Designing a nanobody against aspartate--tRNA ligase

The target is aspartate--tRNA ligase from Coniochaeta, the enzyme that attaches aspartate to its tRNA; the chain used may be only one domain of it. The binder is a 113-residue nanobody. Residues are numbered sequentially along each chain shown, not by an antibody scheme.

Target sequence: MAIAADFQRVYEVGPVFYFKNSGSDECLAEYIGLDLEMTLSYSYNELMQVVCGLLKDIFATVQSMRGLQILRQRQPSVDLVWPDKLPIVHFGDALQMLRKDGFDAEDKDLSAQDEKRLGELVKERYESDCYVLDRLPACAQPFYMQKCVEDLAWTNSFDVFVRGQRIGSGGQRIHEPQELRMSMRNTGMSEDDVEEYLIGFDLGIPPHGGASLDLDRLVAALLQLEDHCYLLPTISGLR
Starting binder sequence: QVQLVESGGGLVQPGRSLRLSCAASGYTSRFKYMAWYRQAPGKQRELVASIDIFRRTFYADSVKGRFTISRDNGKNTVYLQMNSLKPEDTAVYYCNVGNQVYWGQGTQVTVSS

Here is the predicted structure of the unmutated complex.
């Protein structure tokens, strides 16, 4: 991994292919993903700030494209609105916002309806179509996600939302081998599998984190589309 | 309320293939981590394969190269393609969502001649 070799920040943008199985006649689905890995000096907020800056650049670039106005003649949508500082909302605060609005959101996760409504509430309160939801519940995160030191029920992780649609996720990864070992054991991995996975995690791996963005979902949210299978022709048409 | 519906289990001969599927409903925003576990008679339940929302995968060494986990986020469905099945793969296979938070009822896979 490039971070283990002392590169501070790396990213990858490229197509991700998967076979969409909905019966015998499937489309070969493809989306463009952006993956980011970086070292962390102080906190995972550094990672969130990089992601937020990247998102604002993407929003501004896409919304300045002439092709977007042409596409909107067939697929009506309005511009995204966002403040200079994108809202970062803790999961616990999001639960309170939803509960005050009459939603019975669970402590472990948000439903699709909860996410849609939260997007509306964030838009009303912060005048932003985009926000970051951080300090996510530990029980719902992958085993490699760093838990919050102050309260192990939460993690140093986040989701990114545009118009109530989750378009990306990220967080700080466990870099300490013994902490990672214990987390992997708690998932029911065999001792052999745990030790094989930990090969190469010894000394010199700094605190680090990453994020992954689904750029097709981002464009779909920007264009207010429901079916992302057709995003590639749409994106190529924006030029 | 979360519901996990598994299918695709059965009796097959060694060397054959099966494809398990698990459709999840009622709890969609935290399908970041979906997994297949299995439990053979008299054994503890063990992780077979996992996949996150960004399609990063883990495989137990006993199935690496033979099994493939995948997901369809539009259907909230996770799949396990099991190739080159061996008698030691015989177990009840369980779908898991949310890192051991939600479980399916299990589907039996039996590999015998």

Both the structures and the outcomes below are a computer model's view of the interface, and nothing was measured in a laboratory.

The nanobody sat over a mixed surface of the target. Acidic residues (D109, E115, D159) lay close to basic ones (R166, R173), beside a loop running from Q141 to Y144 and a greasy patch around M189 and Y197. In the starting design, binder K32 and R30 formed salt bridges with target D159, Y33 packed on P142 and F143, and F58 covered M189, D193 and Y197. Binder N99 and Q100 used their side chains to hydrogen-bond the target's backbone at Q141 and N186. Each step below made two changes to the best design so far.

Step 1. The changes were K32N/Y33W, both in CDR1. The pair was predicted to bind better and was carried forward. K32 had bonded to target Q141 and paired with D159, but its positive charge also sat close to R166. N32 kept the Q141 bond and gave up the charge. W33 still packed on P142 and F143 and now reached T187, although binder Y37 no longer packed there. The larger aromatic surface of tryptophan may have helped.

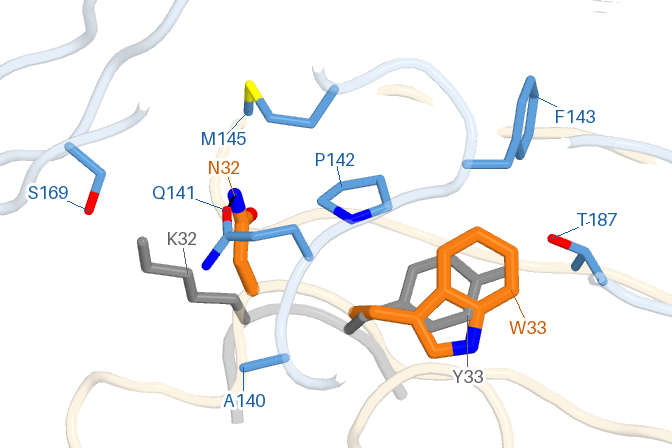
K32N and Y33W, old side chains in gray and new ones in orange, with target residues including Q141, P142, F143 and T187 in blue. Dashes in these pictures mark polar contacts in a single prediction; the text goes by what most predictions agree on, which may be fewer bonds.

Step 2. The changes were G98M/V101Y, in CDR3. The calculation disfavored them, and the best design so far stayed as it was. G98 had only grazed target C139 and A140; M98 packed on both and on K108. V101 had packed on C139, whereas Y101 moved to K108. Elsewhere, binder R30 stopped packing on D109 and Y102 lost its hydrogen bond there. The bulkier side chains may have disturbed these neighbors.

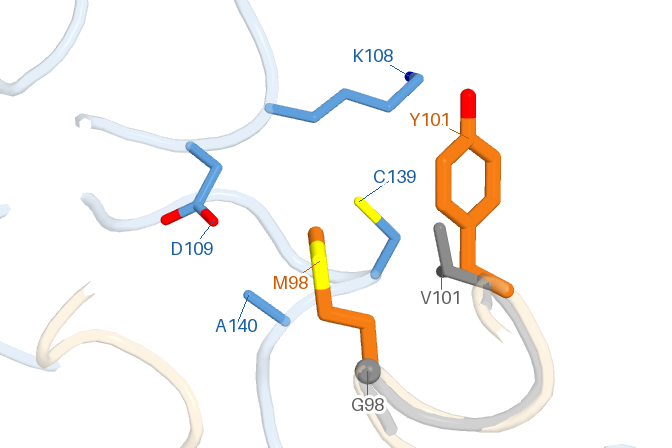
G98M and V101Y, shown with target residues K108, D109, C139 and A140.

Step 3. The changes were N32H/R56K, in CDR1 and CDR2. The modelled interface came out about even, so neither was kept. H32 replaced N32's bond to target Q141 with packing there, and formed hydrogen bonds to D159 and R166. K56 made only glancing contact with D35 and S212, where R56 had sat near the like-charged R173. Binder R30 and Y102 both lost contacts with D109, so gains and losses may have cancelled.

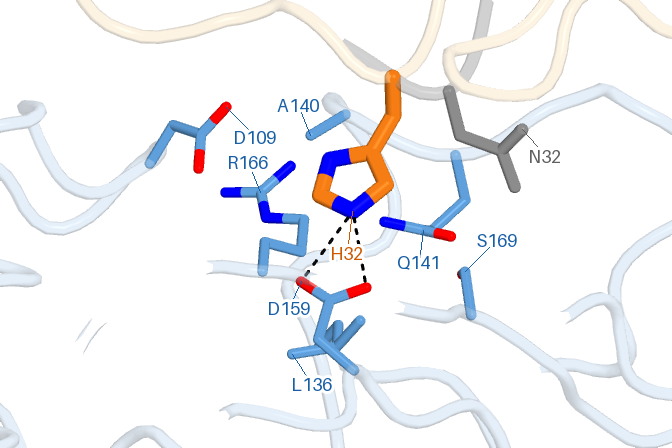
N32H, shown with target residues including Q141, D159 and R166.

Step 4. The changes were W33Y/R56I. Together they were predicted to bind far worse and were dropped. W33 had packed on target P142, F143 and T187; Y33 kept only P142. I56 packed on Y144 and no longer placed a positive charge near R173. The smaller ring at position 33 probably covered less of the target, but the two changes cannot be separated.

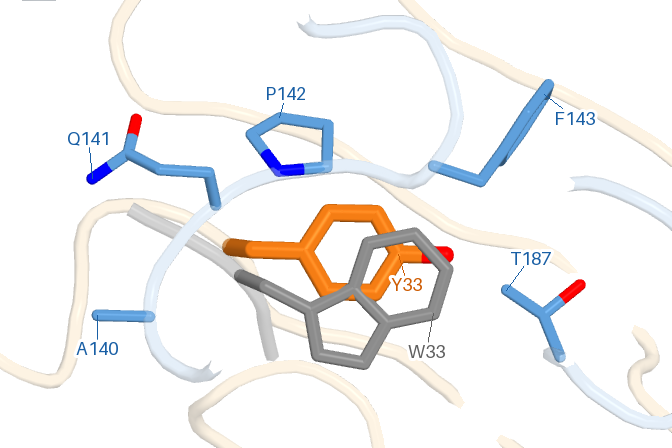
W33Y, shown with target residues including P142, F143 and T187.

Step 5. The changes were F54M/R56K, in CDR2. They were computed to be favorable and became part of the best design so far. M54 packed on target S169 and S212, just as F54 had. K56 gained packing on Y144 while remaining near R173, and binder Y102 lost its bond to D109. Lysine's long, flexible chain may suit the Y144 ring, though its charge still faced another positive one.

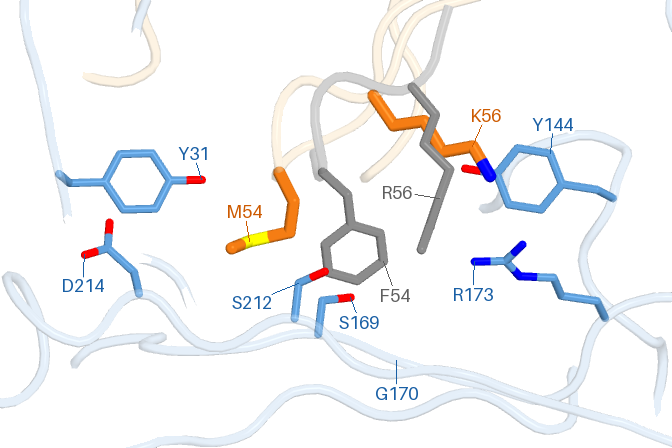
F54M and R56K, shown with target residues including Y144, S169, R173 and S212.

Step 6. The changes were R55W/N99M. The modelled interface deteriorated badly, and the design was not updated. R55 had packed on target Y18. N99 had shared a backbone-to-backbone hydrogen bond with C139, and its side chain had bonded to the backbone of Q141. The model could not place the new complex with confidence, so there are no reliable new contacts to read. One likely cost is that methionine cannot replace asparagine's side-chain hydrogen bond.

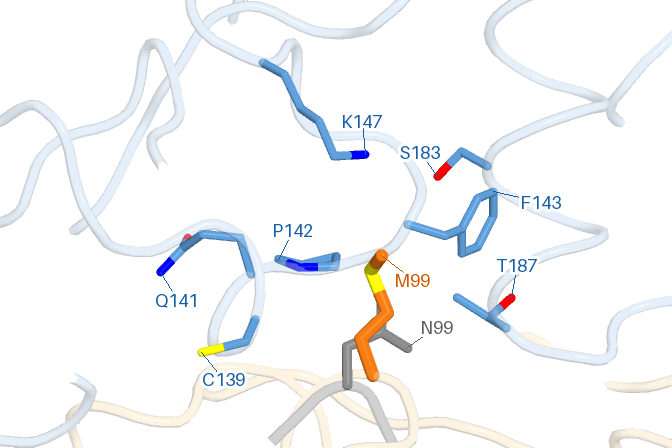
N99M, shown with target residues including C139, Q141, F143 and T187.

Step 7. The changes were N32H/M34E, both in CDR1. This pair was predicted to bind better and was carried forward. N32 had bonded to target Q141 and, through its backbone, to A140. H32 packed on L136, Q141 and D159 and hydrogen-bonded to D159. Position 34 had no steady target contact before or after, so the contacts do not explain what E34 contributed. W33 lost its packing on T187, and R55 its packing on Y18. The polar histidine ring may suit acidic D159.

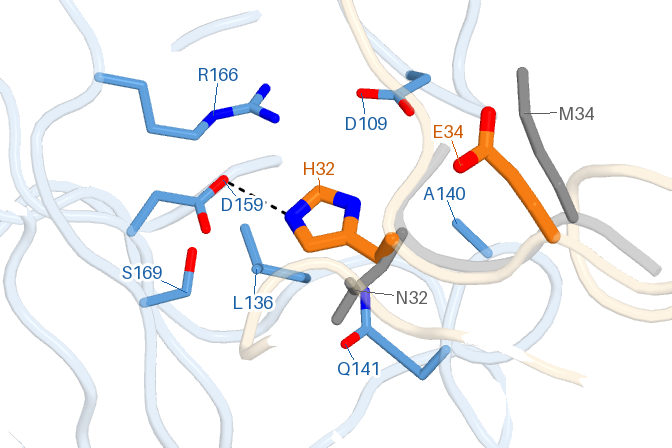
N32H and M34E, shown with target residues including L136, Q141, D159 and R166.

Step 8. The changes were Y27L/N99I. The calculation strongly disfavored them, and they were set aside. Y27 had packed on target S111 and shared a backbone bond with A112; L27 held no steady contact. N99's side chain had bonded to the Q141 backbone and to T187. I99 packed on F143 and T187 instead, with a backbone bond to C139. The whole nanobody shifted on the target, possibly because greasy isoleucine could not supply the lost polar bonds.

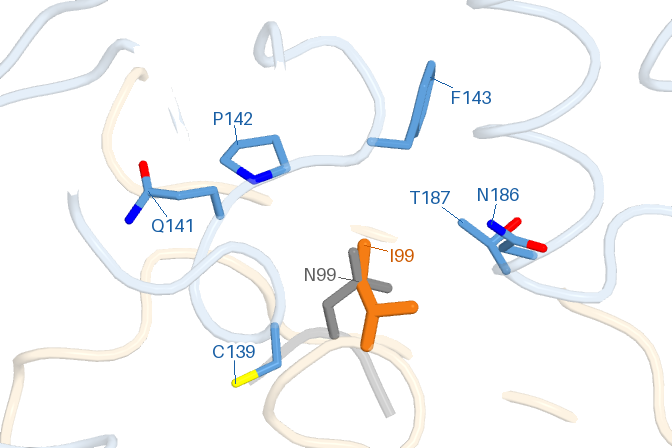
N99I, shown with target residues including C139, Q141, F143 and T187.

Step 9. The changes were M54F/Q100I. They were computed to be far less favorable, and the best design so far was left alone. M54 had packed on target Y144, S169, G170, A211 and S212; F54 slid toward R173 and G210, keeping only A211 and S212. Q100 had bonded to the backbone of N186 and packed on T187, while I100 just grazed C139. The pose shifted again. Isoleucine's inability to make the N186 bond is a plausible part of the loss.

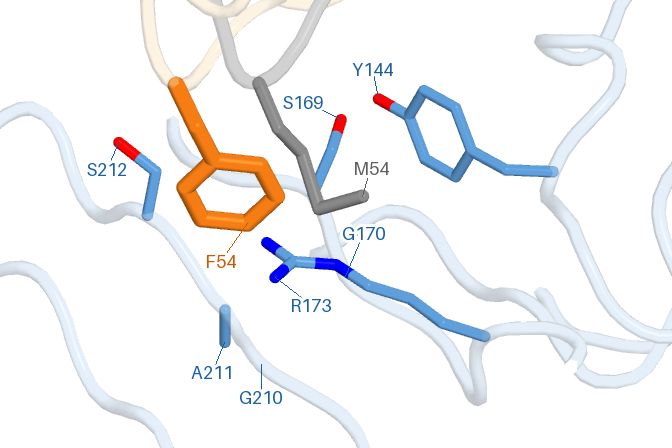
M54F, shown with target residues including Y144, S169, R173, A211 and S212.

Step 10. The changes were F58L/V101D. The predicted outcome was far worse, and neither was kept. F58 had packed on target F143, M189, D193 and Y197, and V101 on K108 and C139. No trustworthy placement emerged for the new complex, so the contacts cannot show which change did more harm. Leucine, smaller and without an aromatic ring, may have filled the F58 site poorly.

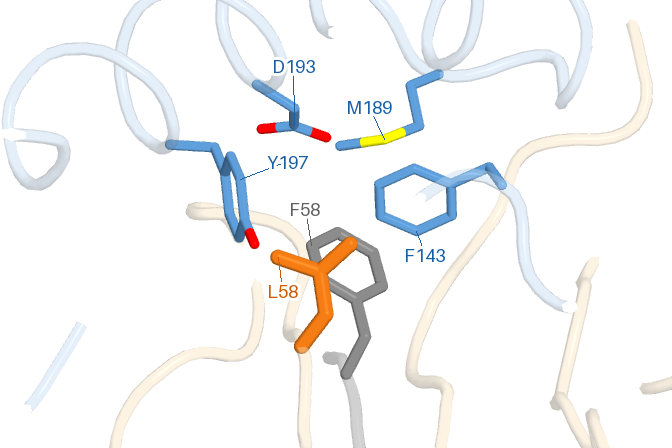
F58L, shown with target residues F143, M189, D193 and Y197.

Step 11. The changes were F31R/I53L. The prediction hardly moved, and the best design so far was retained. F31 had brushed D109 on the target, and R31 brushed R166. L53 kept I53's packing on R166 and added S169. Binder Y27 gained contacts with A112 and E115, while D52 lost its packing on P142. Isoleucine and leucine are similar in size and greasiness, which fits a near tie.

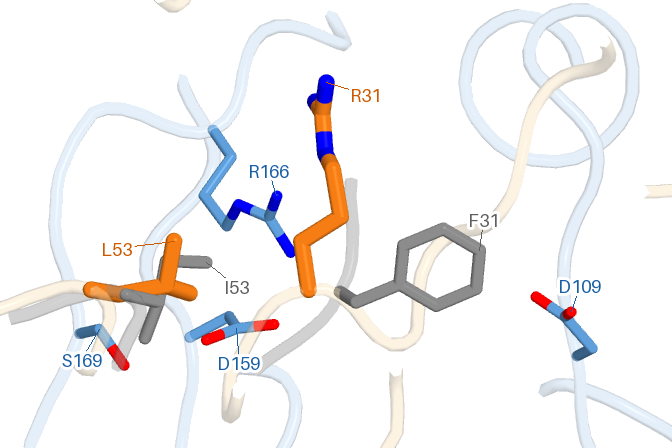
I53L and F31R, shown with target residues D109, D159, R166 and S169.

Step 12. The changes were G98L/N99W. The modelled interface became much worse, and the pair was rejected. W99 packed on target A140, Q141, P142, F143 and T187 and still bonded to the Q141 backbone, but lost N99's bond to T187. L98 packed on D109 and A140. Meanwhile Y27 lost S111, K56 lost Y144 and V101 lost C139. More contact at one position did not mean a better design; the added bulk may have pushed neighbors away.

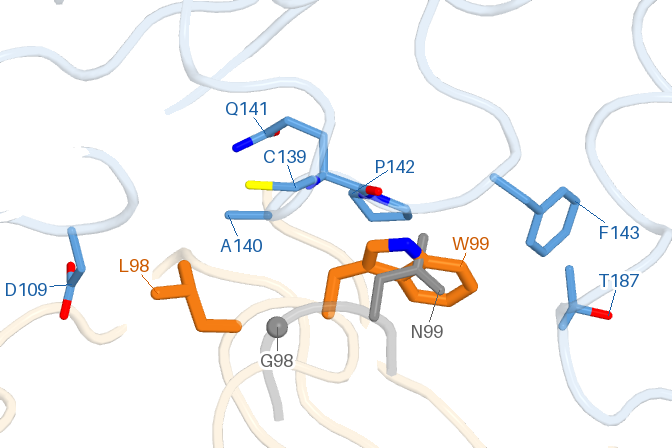
N99W and G98L, shown with target residues including D109, A140, Q141, F143 and T187.

Step 13. The changes were Y27W/D52Y. They were predicted to bind far worse and went no further. W27 only skimmed target E106 and D109, giving up Y27's packing on S111 and backbone bond with A112. D52 had bonded to Y144 and packed on it and P142; Y52 bonded to Q141 and S169 instead, keeping P142. K56 also lost Y144, and N99 lost its T187 bond. The larger side chains may not have fitted the existing arrangement.

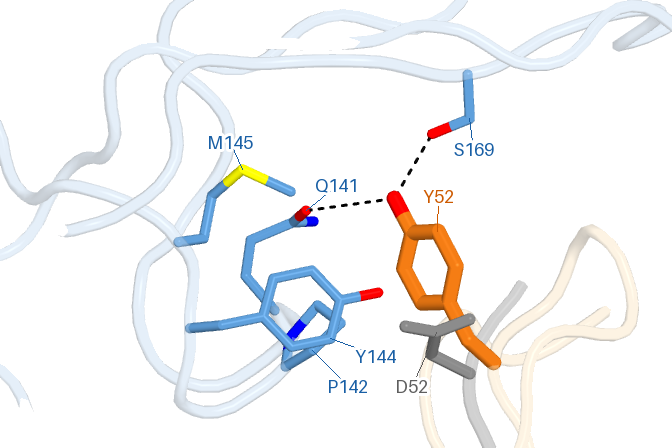
D52Y, shown with target residues including Q141, P142, Y144 and S169.

Step 14. The changes were R30H/N99L. The calculation found them highly unfavorable, and the design stayed unchanged. R30 had sat near the like-charged R166 and R217 of the target; H30 instead packed on R166 and bonded to it. L99 packed on C139 and shared a backbone bond with it, but N99's bonds to the Q141 backbone and T187 were gone. Leucine's side chain cannot hydrogen-bond, which may have outweighed any relief at position 30.

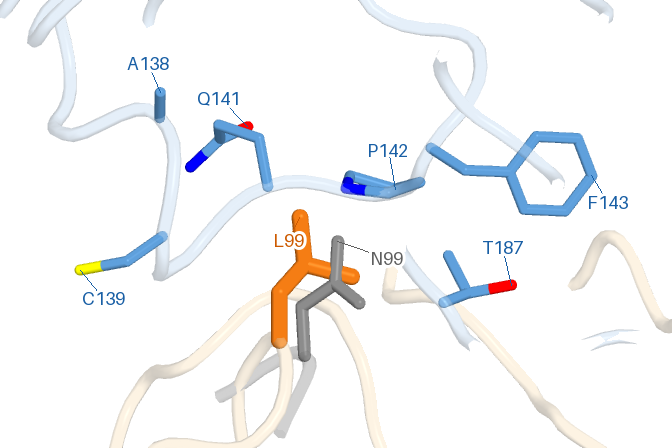
N99L, shown with target residues including C139, Q141, F143 and T187.

Step 15. The changes were Y27L/F58L. This pair was also predicted to bind far worse and was discarded. L27 again found no steady contact. L58 kept target F143 and Y197 and picked up V194, but lost M189 and D193. Binder Y37 and L47 lost their hydrogen bonds to T187 and G188. Replacing two aromatic rings with smaller side chains probably weakened the packing.

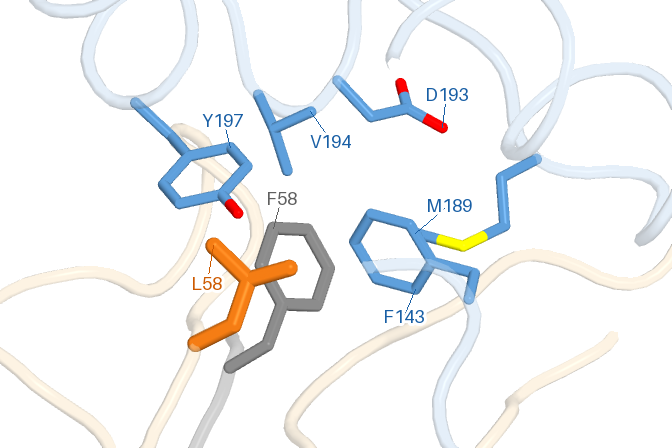
F58L, shown with target residues F143, M189, D193, V194 and Y197.

The best design overall was therefore the one reached at step 7, carrying K32H, Y33W, M34E, F54M and R56K. It was predicted to bind far better than the start.

Final binder sequence: QVQLVESGGGLVQPGRSLRLSCAASGYTSRFHWEAWYRQAPGKQRELVASIDIMRKTFYADSVKGRFTISRDNGKNTVYLQMNSLKPEDTAVYYCNVGNQVYWGQGTQVTVSS

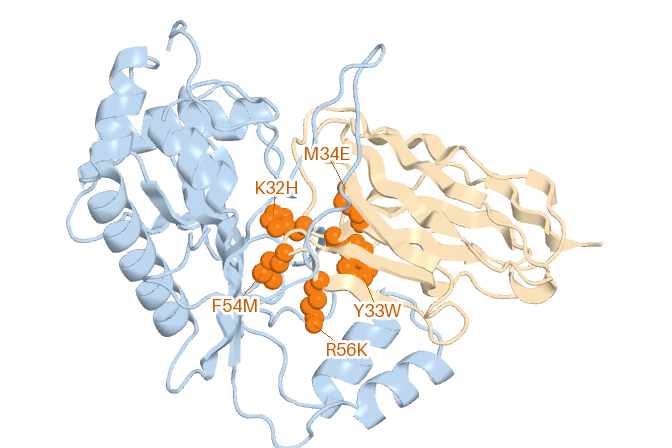
The whole final complex, with the target in pale blue, the binder in pale orange and the side chains that differ from the start as orange spheres.

What this target wants from a binder, as far as the predictions go, is a polar CDR3 tip framed by aromatic side chains. Because every step paired two changes, these lessons concern patterns rather than proven single causes.

The firmest pattern is at position 99. Asparagine, bonding to the Q141 backbone and T187, was favored; methionine, isoleucine, tryptophan and leucine all came with large predicted losses, each beside a different partner. Q100, bonding to the N186 backbone, also looks worth keeping, on one paired test. Position 58 favors phenylalanine against F143, M189 and Y197, since leucine fared badly twice. Position 27 favors tyrosine near S111 and A112 over leucine or tryptophan.

At position 33, tryptophan against P142 and F143 was favored over tyrosine in both directions tried. Position 32 suits a polar side chain near Q141 and D159: asparagine and then histidine appeared in improved designs, though histidine also had one neutral result. Methionine at 54 and lysine at 56 were favored together, while R56K beside another change was neutral. M34E remains unexplained.

The predictions advise against greasy replacements for N99 or Q100, leucine in place of the aromatic residues at 27 and 58, and added bulk at G98. They also disfavored tyrosine or aspartate at V101, though never in isolation.